Scientist: The target is the phosphorylated carbohydrates phosphatase TM_1254.

Target sequence: MNKFLDENNFDDKEANKCVGIHGAIFDVDGTLLDSMVIWEEAAVRYLNSLGLEPEENLSEKIMTMSMEEGADYLIDHYGVSLTRTQILDGIRELIRGFYEDEVQLKPGVEQVIKSLASKDIPMIIATSSDSACVTAGLKRLGVWSYFKGILTCSDIGKGKTEPDIYLAAAKNIGSKPSETVVFEDALHAIVTAKNAGFITVGIYDSYNQDEEKIRKVADFYYKNWDEVSKSMIGK

Starting minibinder: MTEEQKKEYAEDVLSLAKYIYRPLEWIQWFTKNPDYAKEAIKMARDMIKILKENVNSPDLFEIAREIYKAYQSELLPLIERVLQ

A model of the two together, with the target as the first chain:
């Protein structure tokens, strides 16, 4: 049972929303992991790894292209003497290496994970990202064992504009939506989870431009995980 | 609908298209269906482009409605194929 919520805090009425939390679902990128940078910088990092000098706004140009278009751009504009397939494989391995060796937890999230675990609240991951990349990153960071597992949008066959991944996650950890918290950084994911009956907590990410709208929609919104930790203690 | 409500509708559709685009960037690198991902990414980009280019058009609301219909009838099923 959740002792944090059941201690009979005689005078703490602010903890009322925390009463009855029986599960937690975590998004990864921009929520657990400070990872959004790789999706802006992959091409720049790749060119640097080849000893080439990226142009100032390469990231902006590449964001308008598919993978294949981006690889062809690198061949045509930088004279990369590799095939399209070799470039794509190289970038893919660079992305894998970022998760496996470099990415960090968002500051303060480990304390929240440990606190939830200490209260026997089951935790599960729901992500749009690659399962192998995420799992490798979380294992290196020492927090993988706290999670009952991982569900991807590919496992479900639907993206996060549909509730299916959250409903499946709640079922896997044995909790009802109304007693399950969803941690997310993205507006439309939060809207989806809220409409499906979940308790929603928005987490700030510097790559997200929807903070004002998220604050209006989510049940709670925090700039950082230390603020989440403080609200869970109840004062 | 008021003119302000029509503008808010179009902004919401733009926000949705941008949101759809972002996870597809992640998925394209590891999906078993890269051709569907390429098609979905192109469709999401085209929706964003059309909305931005028409932000001051008197037809903006109708454009956004047609884009939302295309999202529901075309882009969502395509994303499901990407994820298979």

Colleague: However plausible they seem, the structures and binding effects here are all computed predictions, not measurements.

Scientist: What does Q28Y/F30Q do in the binder's first helix?

Colleague: Predicted binding is far weaker, so the start remains the baseline. There, Q28 hydrogen-bonds to the backbone of target M67, and F30 rests against target R92, I95, R96, D130 and C133. The mutant cannot be placed reliably, so its contacts are unknown, and neither mutation can be singled out.

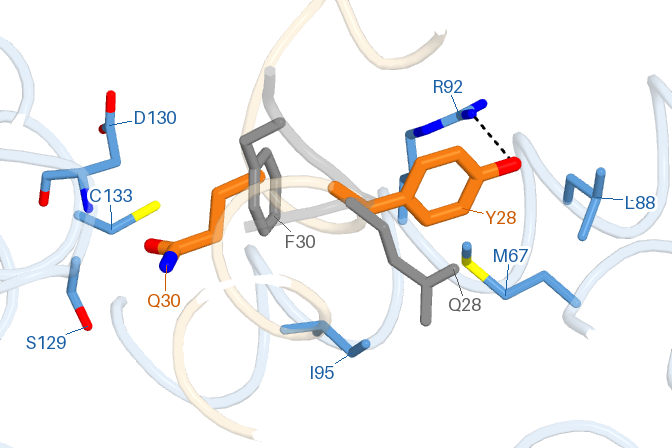
Q28Y/F30Q near target M67, R92 and I95, with old side chains gray, new ones orange and target residues blue. Each close-up shows one of several predicted models, with close polar atoms joined by dashes; a bond that most other predictions lack is treated as absent in the text.

Scientist: And I20E/E25F, in the same helix?

Colleague: This design is predicted to bind better and becomes the baseline. Both old residues only graze the target. Now E20 hydrogen-bonds to target T161, and F25 lies against target I62 and M63, a nonpolar patch that plausibly suits a ring better than a carboxylate. Either mutation could be responsible.

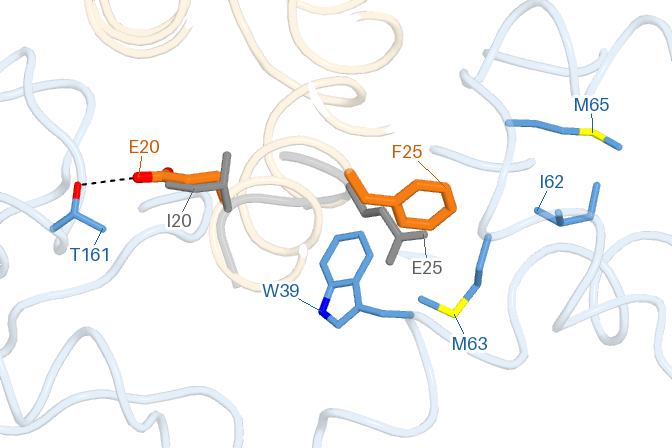
I20E/E25F with target I62, M63 and T161.

Scientist: How about F30H/L76R?

Colleague: It is predicted to weaken binding. H30 keeps only target D130, giving up I95, R96 and C133. On the binder's third helix, R76 forms a salt bridge with target E162, which leucine hardly reached, but that apparently cannot offset the lost packing.

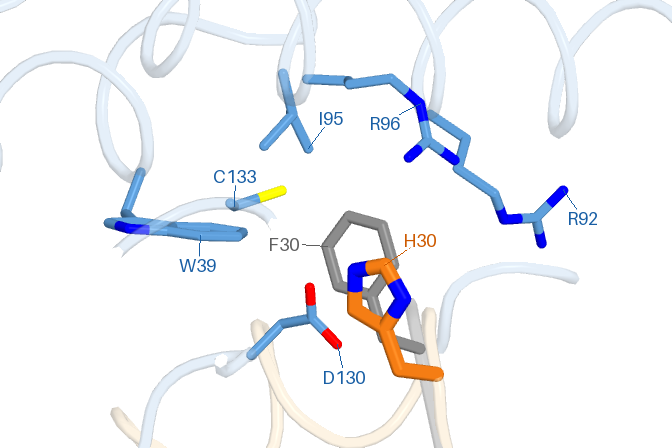
F30H beside target I95, R96, D130 and C133.

Scientist: What happens with W29K/L76K?

Colleague: Predicted binding is weaker. Binder W29 spans target M67, L88, I91, R92 and I95, whereas lysine reaches only R92. A slim, charged side chain probably covers this largely hydrophobic surface poorly. Binder K76 pairs with target E162 without rescuing the design.

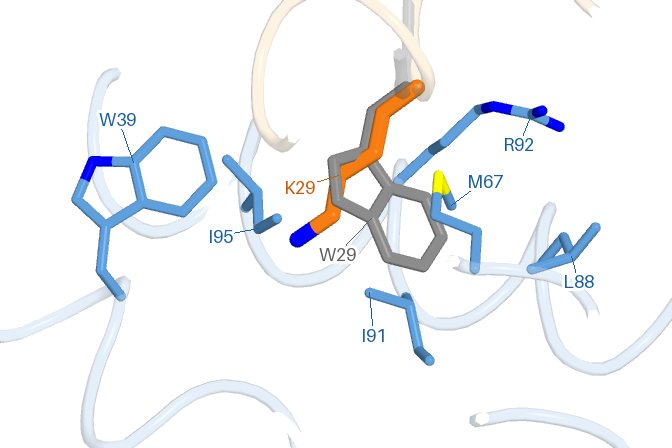
W29K among target M67, L88, I91, R92 and I95.

Scientist: What about Y19D/F30N?

Colleague: The pair is predicted to be damaging. On the first helix, Y19 contacts target T161, A186 and H188. Aspartate retains only H188 and brings a negative charge near target D210. Binder N30, like histidine, holds only target D130, so both mutations may contribute.

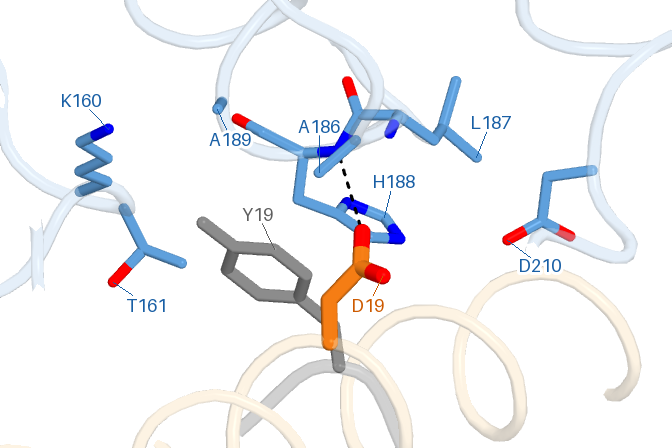
Y19D near target T161, A186, H188 and D210.

Scientist: And S15N/Y19H?

Colleague: By the model, it is less likely to bind. N15 loses serine's hydrogen bond to target H188, while H19 contacts target L187 and H188 but leaves T161 and A186. Binder L16 also slips off that target histidine, suggesting a looser fit around it.

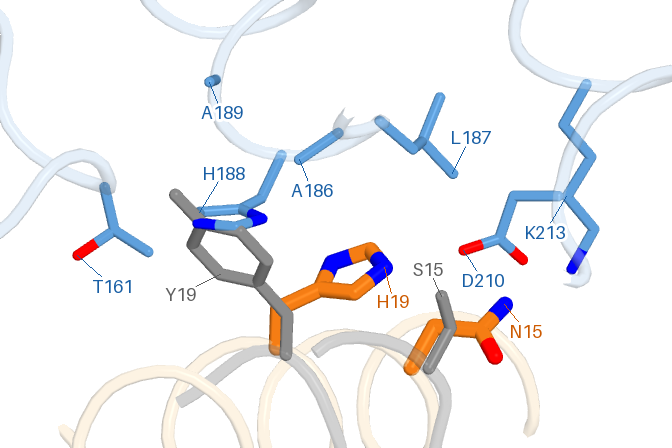
S15N/Y19H with target T161, L187, H188 and K213.

Scientist: How does L16R/L76H fare?

Colleague: It is predicted to bind worse. R16 only brushes target H188, where leucine was seated. H76 gains a hydrogen bond to target T161, but binder Y71 loses its own to that residue, so the new bond may be merely an exchange.

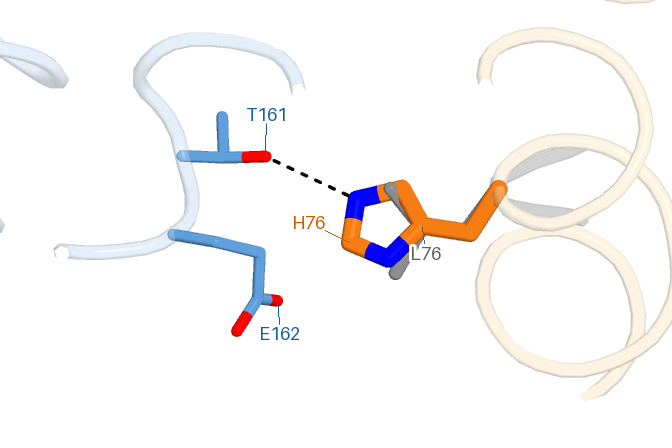
L76H beside target T161 and E162.

Scientist: What does Q28H/R45Y do?

Colleague: It weakens predicted binding. H28 stays against target M67 without glutamine's backbone hydrogen bond. On the second helix, R45 hydrogen-bonds to the backbone of target T64 and pairs with target E69, while tyrosine simply leans on T64. Packing seems a poor substitute for these polar links.

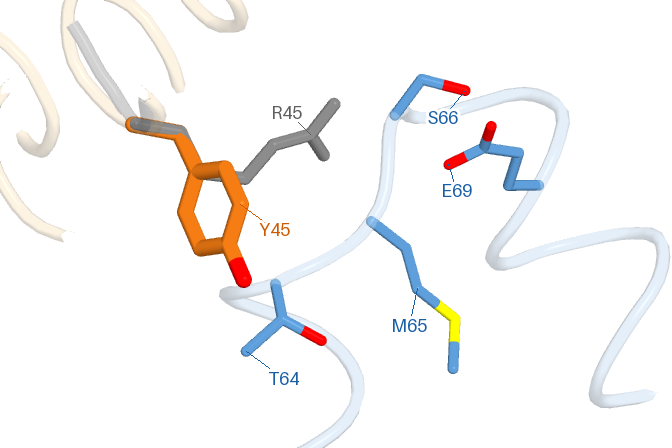
R45Y near target T64 and E69.

Scientist: What about Y19H/I41S?

Colleague: This design is predicted to bind worse. H19 keeps target H188 but loses T161 and A186. On the second helix, I41 only skims target S66, and serine has no lasting contact, so the more visible loss is at binder position 19.

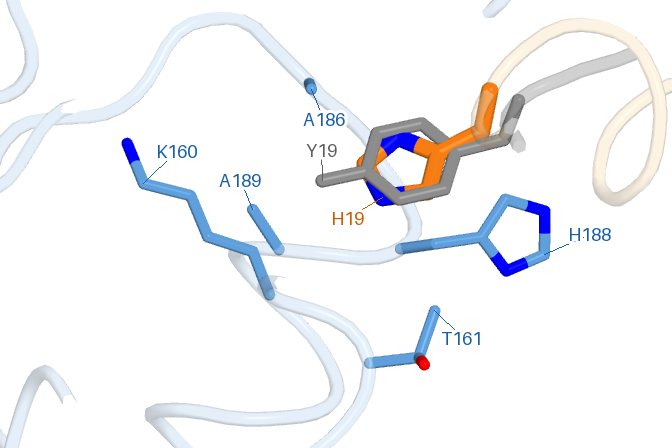
Y19H with target T161, A186 and H188.

Scientist: And D12E/E80R?

Colleague: Predicted binding is stronger, and both mutations join the baseline. E12 gives up aspartate's salt bridge to target K213. On the third helix, where E80 made little contact, R80 pairs with target E162 and lies along target K158 despite their like charges. The charge reversal plausibly helps, though it is not tested alone.

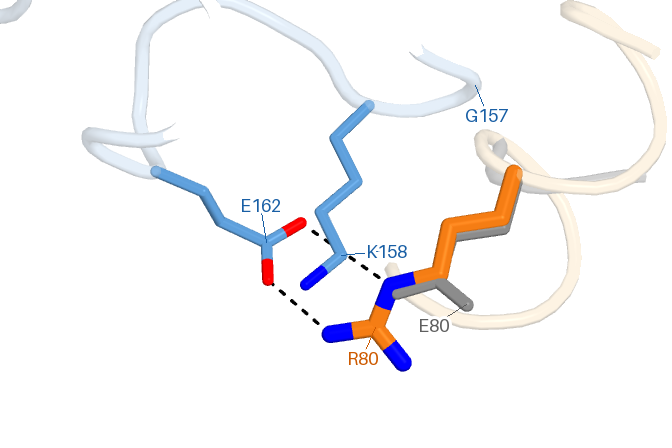
E80R beside target G157, K158 and E162.

Scientist: What comes of E20L/F25K?

Colleague: It is predicted to be tolerated, with no clear gain, so the baseline stays. L20 loses the hydrogen bond to target T161. K25 trades ring packing for hydrogen bonds to the backbone of target I62, M63 and M65, and binder E12 pairs with target K213. Gains and losses may cancel.

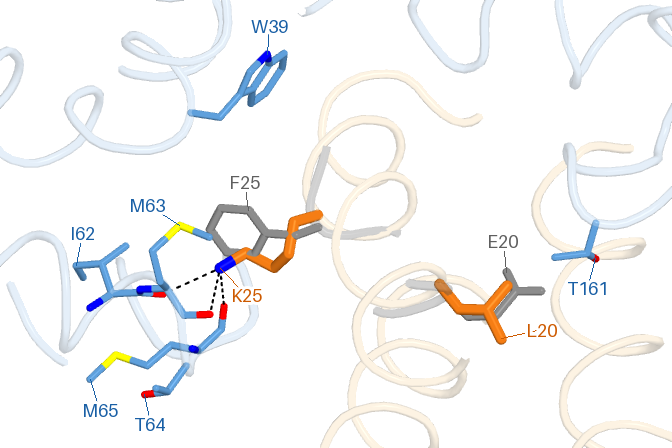
E20L/F25K with target I62, M63, M65 and T161.

Scientist: And E20T/R45F?

Colleague: That is predicted to be damaging. T20 loses the bond to target T161, and F45 touches target T64 without arginine's hydrogen bond or its salt bridge to target E69. Binder Y21 also loses packing. Both designs with a ring at binder position 45 suffer, which hints that arginine's polar contacts matter.

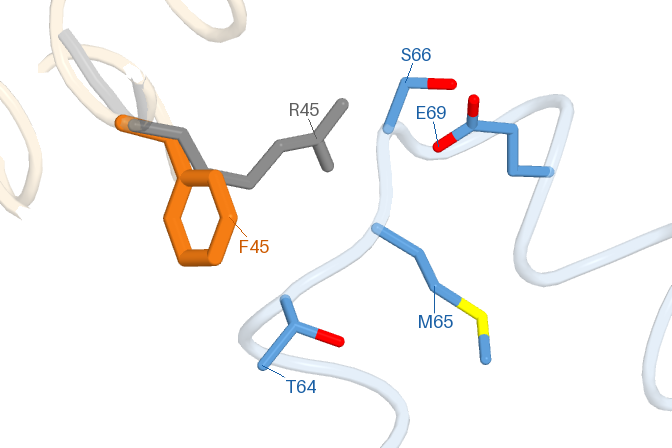
R45F near target T64 and E69.

Scientist: How about L16Y/K38L?

Colleague: Predicted binding is about the same, and neither mutation is kept. Y16 adds target T161 to leucine's contact with target H188, while L38 drops the second helix's salt bridge to target E68. These could offset each other, or both could matter little.

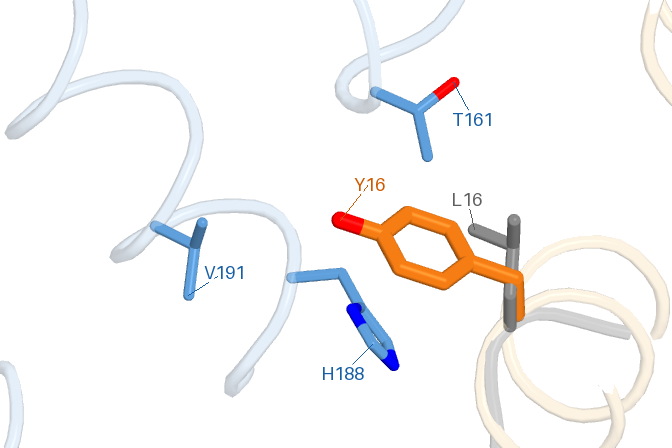
L16Y with target T161, H188 and V191.

Scientist: What does Y19S/F25L do?

Colleague: It leaves predicted binding essentially unchanged, and the baseline stands. S19 retains only target H188, and L25 only target M63, although binder L16 now reaches target T161. The contacts do not explain why this design escapes the penalty seen in those with H19 or D19.

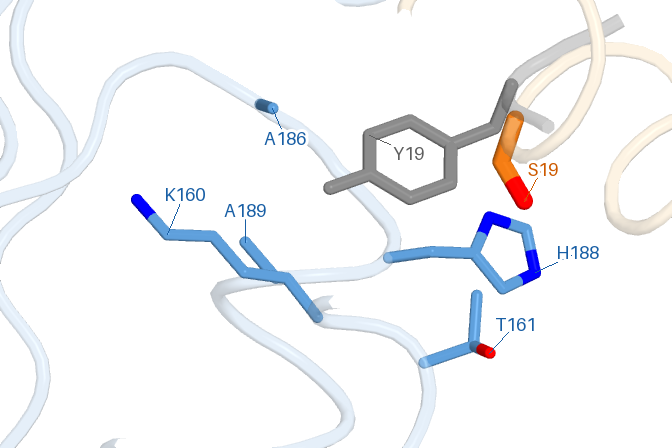
Y19S near target T161, A186 and H188.

Scientist: What about P23E alone?

Colleague: It is predicted to strengthen binding and enters the baseline. Proline scarcely meets target S128, whereas glutamate hydrogen-bonds to it. The gain belongs to this mutation, perhaps through that bond, or because removing proline eases the first helix's geometry.

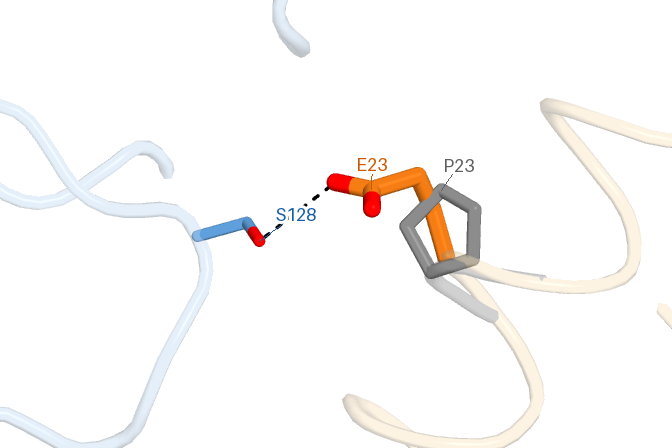
P23E beside target S128.

Scientist: And Y21H/W26Y?

Colleague: The model finds it about as likely to bind, so it is not carried forward. Y26 preserves tryptophan's contacts with target M36 and W39. H21 keeps target T64 but loses the backbone hydrogen bonds to target M63 and M65. A new bond from binder Q28 to target M65 may compensate.

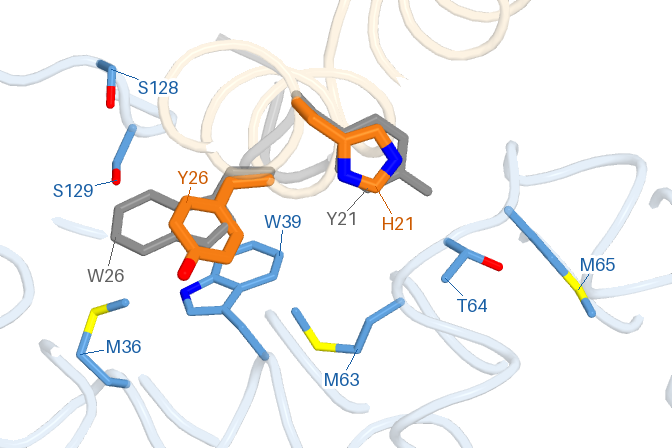
Y21H/W26Y with target M36, W39, M63, T64 and M65.

Scientist: What does I41S do by itself?

Colleague: It is predicted to be tolerated, without displacing the baseline. Isoleucine here rests against target S66, and serine gives that up at little apparent cost. This points to Y19H as the problem in Y19H/I41S, although the baseline has since changed.

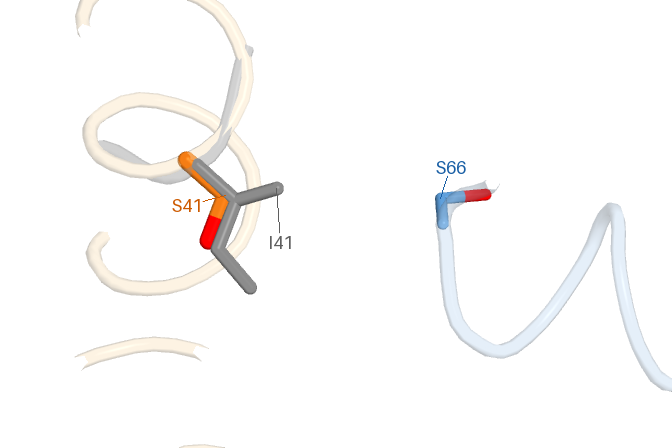
I41S beside target S66.

Scientist: Which design is best overall?

Colleague: The one carrying D12E/I20E/P23E/E25F/E80R. It is predicted to bind far better than the start, with a confidently modelled interface.

Its sequence: MTEEQKKEYAEEVLSLAKYEYRELFWIQWFTKNPDYAKEAIKMARDMIKILKENVNSPDLFEIAREIYKAYQSELLPLIRRVLQ

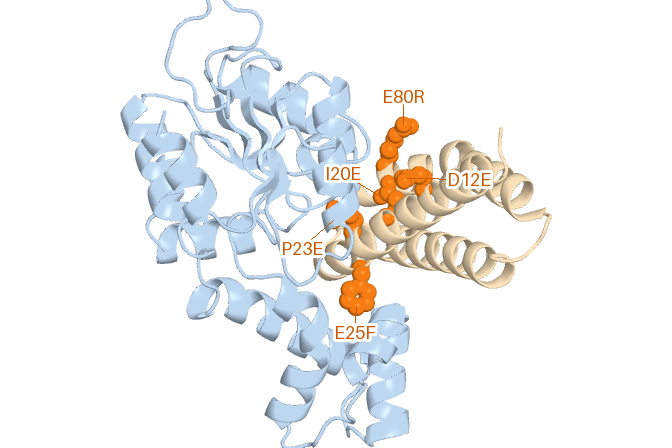
The whole final complex, with the target pale blue, the binder pale orange and side chains that differ from the start as orange spheres.

Scientist: So what does this target want from a binder?

Colleague: The predictions favor a first helix that carries most of the interface, with large aromatics at binder positions 29 and 30 against the target helix around I95. Binder position 26 accepts tryptophan or tyrosine against target M36 and W39. Position 25 is more permissive, with phenylalanine, leucine and lysine all appearing in comparable designs. Binder S15, L16 and Y19 surround target H188.

Around that packing, they favor polar partners: binder E23 for target S128, E20 for target T161, and Q28 for the backbone of target M67. From the other helices, binder R45 and R80 meet target E69 and E162, respectively.

They disfavor designs with polar replacements at binder 29 or 30, rings at 28 or 45, or histidine or aspartate at 19. Those warnings come from paired mutations, and only P23E has a predicted benefit shown on its own.